# Designing a minibinder against ParE

The target is a putative plasmid stabilization protein, ParE, from Rhodospirillales.

Target sequence: MGRRVFLSPAAVRDLQYIRDWYTQAGAGPRAKATVTRILRGIRDLARTPFLWPLRGGSDGTRQAVVAGHVILYRVSGDQAAPAGDVEVVRIRGPGQDHPEVPRPERGHE

Starting binder sequence: KKKKKRLYIFFDDDSLDIDEKEFKKAVKEVKKAAKNGKISEKEASLLIFLYGLMLSGDIPLVVIFKEEEQ

The predicted pose of the binder on its target:
């Protein structure tokens, strides 16, 4: 019995991009595994929604790392209330975390 | 249409187990919705992928389209 966790439309599009990226590389089973791990980590945010730090200068957005992906999320309502929902705003891929060392330049599927 | 339906994914505390029969039914309904223009082809592809995760018992999801007033 915890907070409800949902993905915003932007985060849903990010998830589609991640799935497509792995599928395009011919790693369909890896896409399933990666998406599943991301979703499990997002679900777990309901248990510890304040564990991850606020982004600097941010609008209440927090940044978590799950399965090598950066999850940007907000907790609606006040910290004191157990009823605040967790909204995932964005999901950033591994290549987005280290632009100096892109994960290989894969121009093939 | 001045309202836009958006795909939302929610986690439900209740486990949503589906068997192969329910999975095939869900896929059929998703394809019909895409054919009727209620969802995009990319949204349909994602939904089918997610139903596959539910079939394997990996995650209890609820997938909802919500109208957003802009």

All structures and binding effects here are computed rather than measured, and may be mistaken.

## Variant 1: D13I

The replacement D13I is predicted to diminish binding. This loop aspartate only grazes target M1 and G2, yet with isoleucine the binder cannot be placed with confidence. Such faint contacts do not explain the loss, and the starting design stays.

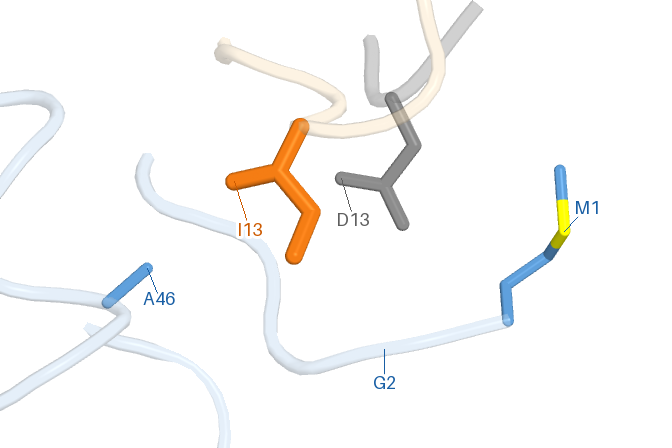
D13I beside target M1, G2 and A46, with the old side chain in gray, the new one in orange and target residues in blue. Throughout, dashed lines are the polar contacts of just the one model drawn; a bond that most other predictions lack is treated as absent in the text.

## Variant 2: L46F

With L46F, predicted affinity rises. Leucine, in the binder's second helix, rests against target Q16, whereas phenylalanine also reaches V12, L15 and R19 on the same target helix. The broad ring probably covers this partly nonpolar surface more fully. Binder L61 also picks up target L39, although binder S45 loses a backbone hydrogen bond to R19. This becomes the best design so far.

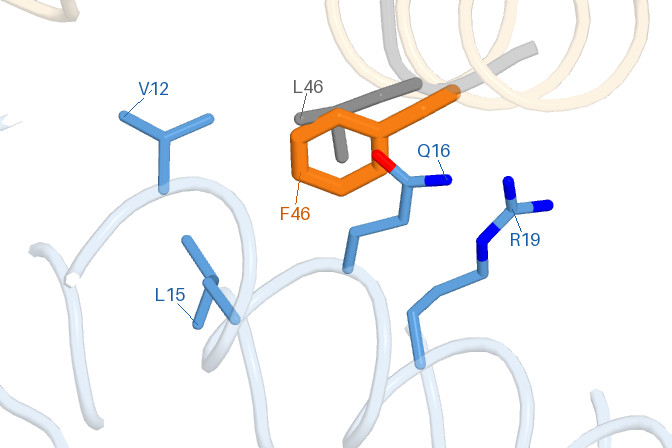
L46F with target V12, L15, Q16 and R19.

## Variant 3: E69K

E69K leaves predicted binding essentially unchanged. Neither side chain makes lasting contact with the target, which may be why reversing a charge on the binder's tail matters so little. The replacement is not kept.

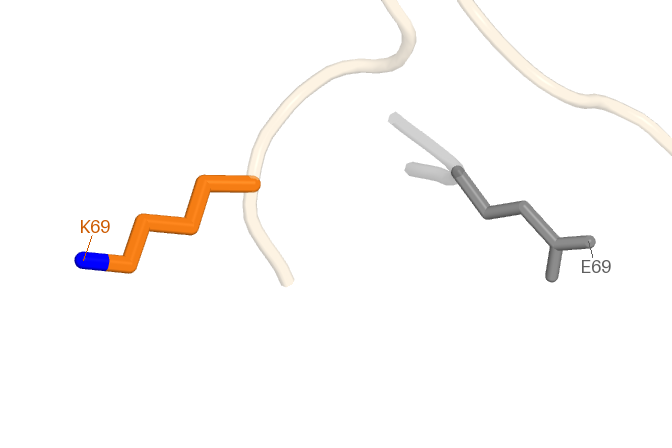
E69K, with the old binder superimposed on the new pose and no target residue near enough to draw.

## Variant 4: L7K, F10T, F11D, E43N

Together, L7K, F10T, F11D and E43N are predicted to impair binding, and no reliable pose emerges. In the best design so far, the binder's first strand lays L7 against target V12, F10 against F6, and F11 among V5, L7, L39, I42 and R43. Binder E43 merely brushes Q16. Putting aspartate into F11's largely hydrophobic site is a plausible cause, though no replacement is isolated.

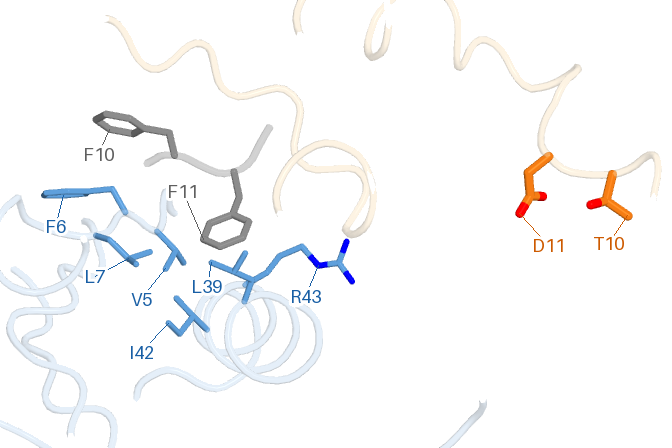
F11D and F10T, superimposed on the earlier pose, with target V5, F6, L7, L39, I42 and R43.

## Variant 5: D58L

Predicted affinity falls with D58L. In this binder loop, aspartate forms a salt bridge with target K32. Leucine gives that up and leans on T36, while the backbone hydrogen bond to target R40 survives. The new packing apparently fails to repay the lost charge pair, so D58 stays for now.

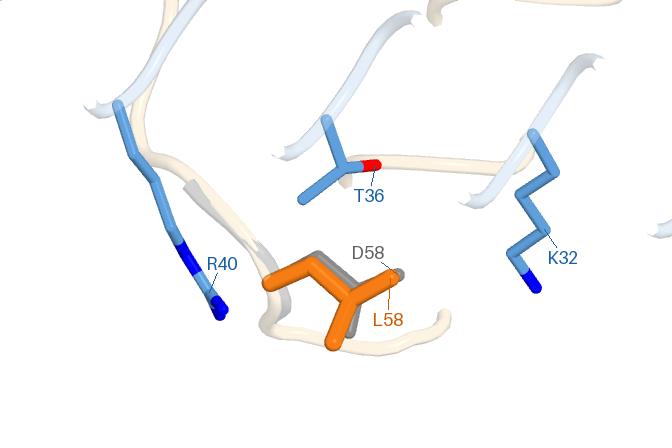
D58L with target K32, T36 and R40.

## Variant 6: F49Y

F49Y is inferior by the score. Phenylalanine, in the second helix, nestles among target R19, K32 and V35, while the tyrosine variant has no dependable placement. The added hydroxyl may be crowded there, or buried without a hydrogen-bond partner.

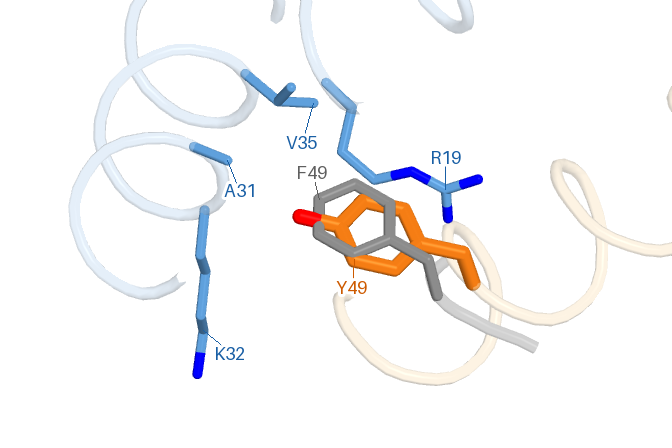
F49Y with target R19, A31, K32 and V35.

## Variant 7: L7I, F10I, A44F, D58R

Predicted binding is reduced by L7I, F10I, A44F and D58R, and the pose becomes uncertain. Binder L7 and F10 previously meet target V12 and F6, while A44 has no regular partner. D58R turns the partner of target K32 into a like charge, which could repel it, but the other replacements may contribute too.

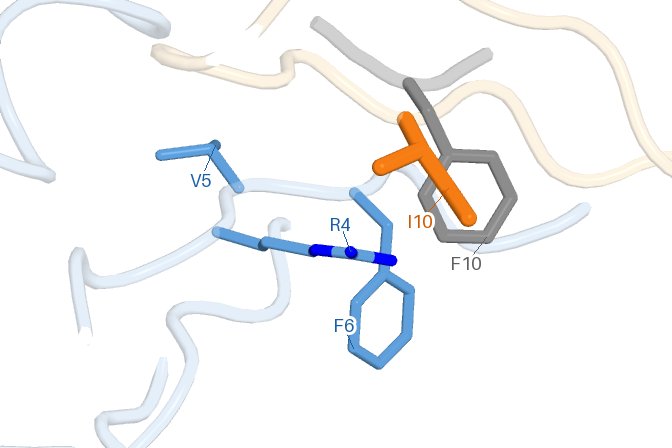
F10I with target R4, V5 and F6.

## Variant 8: D13N, E43N, F46E, L53N

The combination D13N, E43N, F46E and L53N is predicted to diminish binding sharply. No trustworthy pose remains. Binder D13 and E43 are marginal contacts, but F46 covers target V12, L15, Q16 and R19, and L53 lies against K32. Making both of these helix residues polar probably strips away important nonpolar packing.

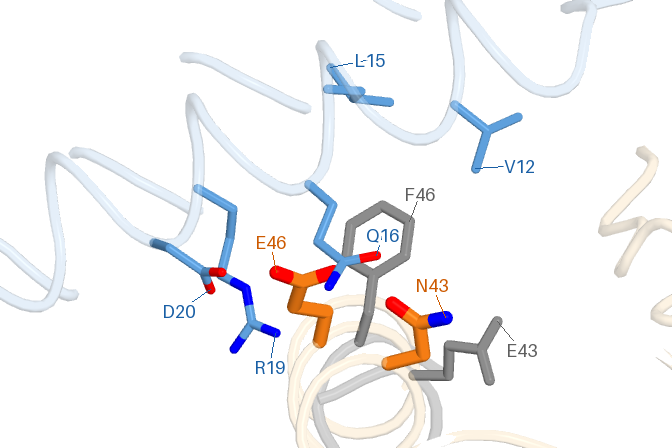
F46E and E43N, superimposed on the earlier pose, with target V12, L15, Q16, R19 and D20.

## Variant 9: F10N, F11L, S45D, L53E

With F10N, F11L, S45D and L53E, predicted affinity falls. The contact pattern looks healthy: binder N10 still meets target F6, and L11 keeps the phenylalanine's neighbors and forms a backbone hydrogen bond with V5. Binder D45 makes a salt bridge with R19, and E53 stays against K32 while hydrogen bonding to T36. Smaller side chains at 10 and 11 may bury less surface against the same partners, but the contacts alone do not settle the cause.

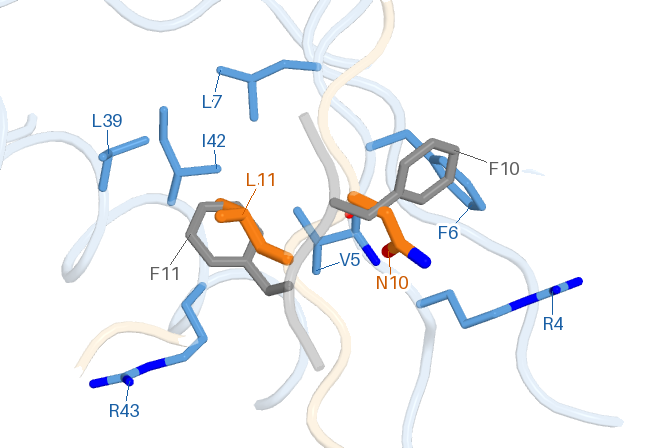
F11L and F10N with target R4, V5, F6, L7, L39, I42 and R43.

## Variant 10: L7W, F11Q, S56N

L7W, F11Q and S56N are jointly predicted to impair binding. Binder Q11 abandons the hydrophobic site and only skims target R43, while N56, like the serine, hardly reaches K32. The pose shifts: the backbone bond to target L7 passes from binder I9 to W7, and I9 pairs with target V5 instead. The strand has slipped along its partner, perhaps because F11 no longer anchors it.

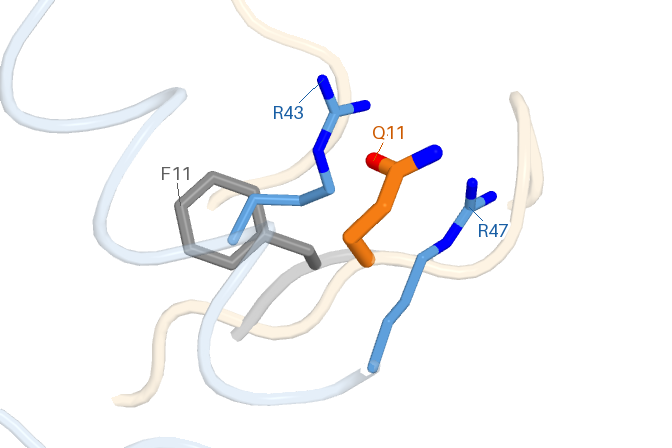
F11Q with target R43 and R47, the old binder superimposed on the new pose.

## Variant 11: R6E, L7I, S56E, D58L

R6E, L7I, S56E and D58L are jointly predicted to boost binding. Binder E6 stays against target P9 and adds a salt bridge with R13, I7 keeps V12, and F11 gains a backbone hydrogen bond with V5. D58L is unfavorable alone, but here E56 takes over the salt bridge with target K32 while L58 rests against that lysine. This handover may make the leucine acceptable, though the credit cannot be divided. All four replacements enter the best design so far.

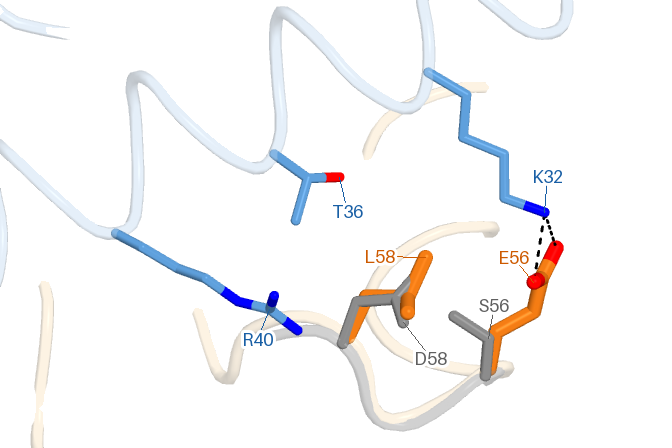
D58L and S56E with target K32, T36 and R40.

## Variant 12: K4G, I7N, F10Y, L53N

Predicted affinity falls steeply with K4G, I7N, F10Y and L53N, and the binder has no convincing placement. Removing binder K4 should ease repulsion from target R13. However, asparagines replace the nonpolar residues facing target V12 and K32, which may outweigh any relief. The effect of tyrosine near target R4 and F6 cannot be separated out.

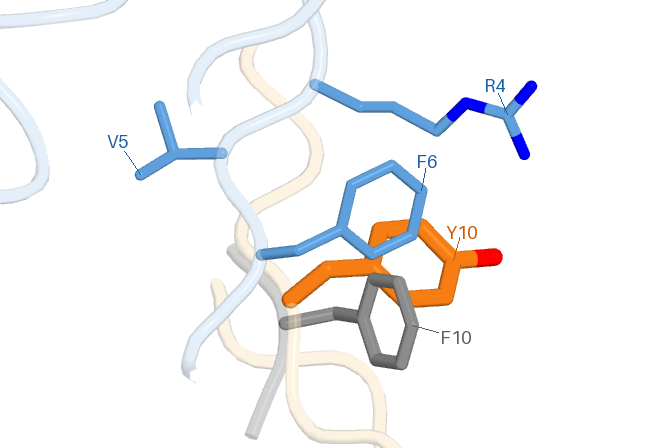
F10Y with target R4, V5 and F6.

## Variant 13: K42T, E43H, F46W

The variant carrying K42T, E43H and F46W is far inferior by the score. Binder positions 42 and 43 have at most glancing contacts before and after, and W46 spans target V12, L15, Q16 and R19. Elsewhere, binder S45 loses its hydrogen bond to R19 and I59 leaves R43. Tryptophan may be too bulky for the helix to seat well, although these changes do not clearly account for so large a loss.

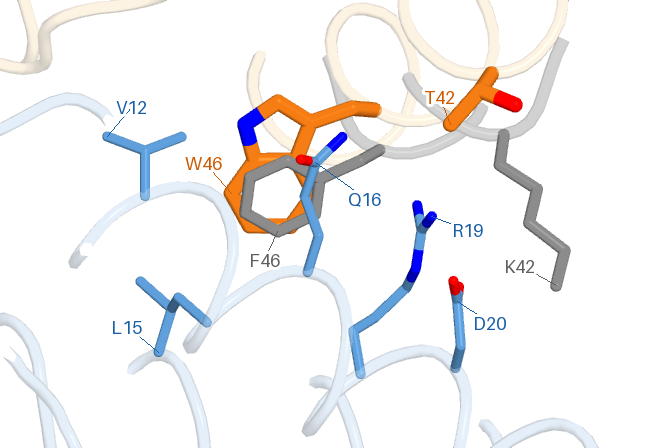
F46W and K42T with target V12, L15, Q16, R19 and D20.

## Variant 14: K4Y, I7T, D13Y, I59Y

K4Y, I7T, D13Y and I59Y leave predicted binding greatly reduced, with the pose unresolved. Beforehand, binder K4 lies near target R13, I7 meets V12, D13 touches M1, and I59 fits against L39, R40 and R43. Tyrosine might overfill the last site, and threonine offers V12 less nonpolar surface, but neither is tested alone.

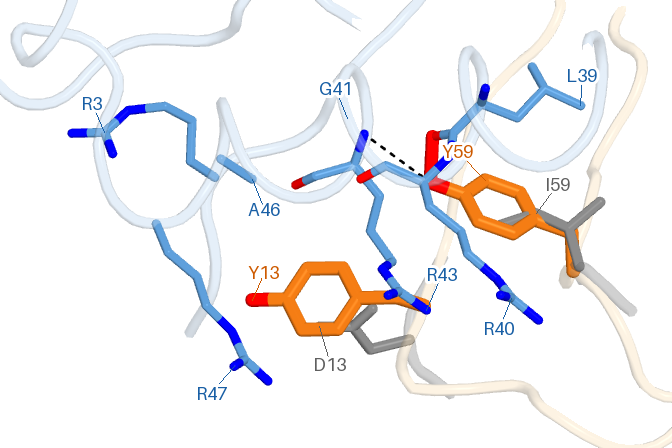
I59Y and D13Y with target R3, L39, R40, G41, R43, A46 and R47.

## Variant 15: K4W, I9Y, F49Y

K4W, I9Y and F49Y are predicted to impair binding severely. Binder I9 normally touches target L7 and V12 and shares a backbone bond with L7, whereas Y9 meets R4 in a shifted pose. Binder Y49 retains only R19, W4 finds no steady partner, and E6 and I7 lose their contacts. The larger residues may fit poorly, consistent with the earlier result for F49Y alone.

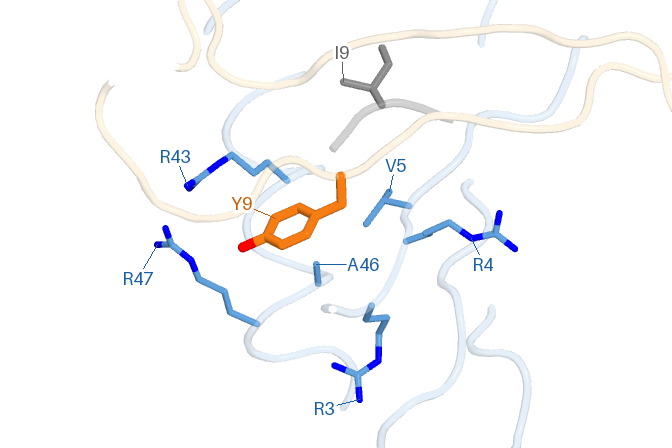
I9Y with target R3, R4, V5, R43, A46 and R47, the old binder superimposed on the new pose.

## Variant 16: S45D

Predicted binding is about the same with S45D. The serine's hydrogen bond to target R19 becomes a salt bridge, whose benefit may be offset by the cost of shedding water from charged groups. Serine stays. The result also hints that S45D is not the main liability in variant 9.

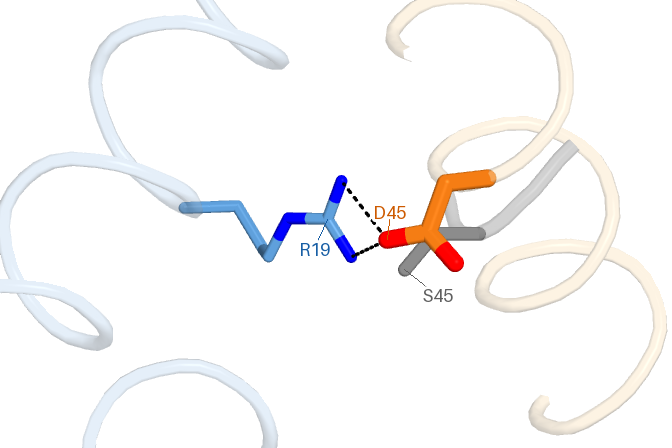
S45D with target R19.

## Variant 17: E6D, K32E, P60Q

With E6D, K32E and P60Q, predicted binding is improved. The shorter D6 keeps target P9 but loses the salt bridge with R13. Binder position 32, in the first helix, stays clear of the target, and Q60 drops the proline's slight contact with R43. The contacts do not explain the gain, but all three replacements are kept.

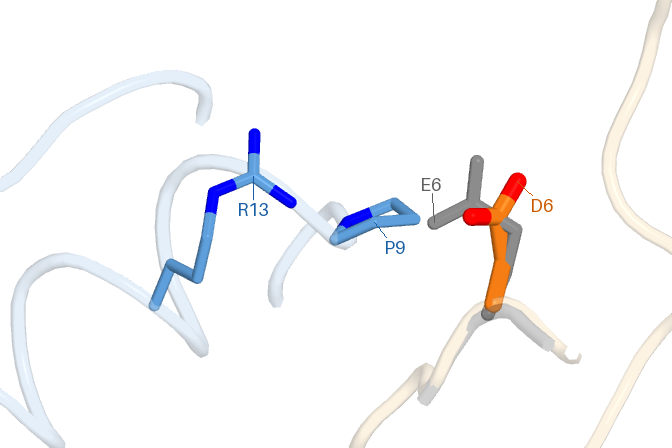
E6D with target P9 and R13.

## The final design

Variant 17 is the best overall, with a confidently modelled interface and predicted binding far better than at the start. Relative to the starting binder, it carries R6D, L7I, K32E, L46F, S56E, D58L and P60Q.

Final sequence: KKKKKDIYIFFDDDSLDIDEKEFKKAVKEVKEAAKNGKISEKEASFLIFLYGLMLEGLIQLVVIFKEEEQ

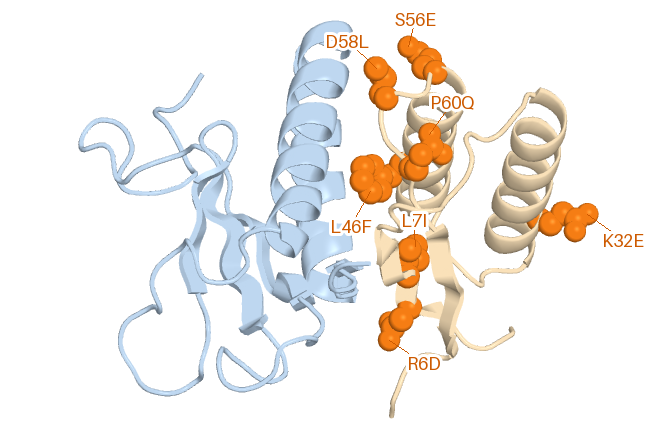
The final complex, with the target in pale blue, the binder in pale orange and side chains that differ from the start as orange spheres.

## What this target wants from a binder

The predictions favor a binder strand that pairs with the target's strand, through backbone bonds from I9 to target L7 and from F11 to target V5. Nonpolar residues at binder positions 7 and 9 cover target V12, while Y8 and F10 meet F6. F11 fills the site around target V5, L7, L39, I42 and R43, with binder I59 alongside.

On the binder's second helix, they favor phenylalanine at 46, across target V12, L15, Q16 and R19, and at 49, against R19, K32 and V35. Target K32 appears to suit leucine at binder position 53 and an acidic partner, at 58 initially and 56 finally. Serine and aspartate serve about equally at 45, and an acid at 6 need not reach target R13.

The predictions argue against tyrosine at 49, isoleucine at 13, and removing the acid near target K32 without supplying another. More tentatively, since the evidence comes from combined replacements, they disfavor polar residues at 7, 11, 46 and 53 and bulkier ones at 9, 46 and 59.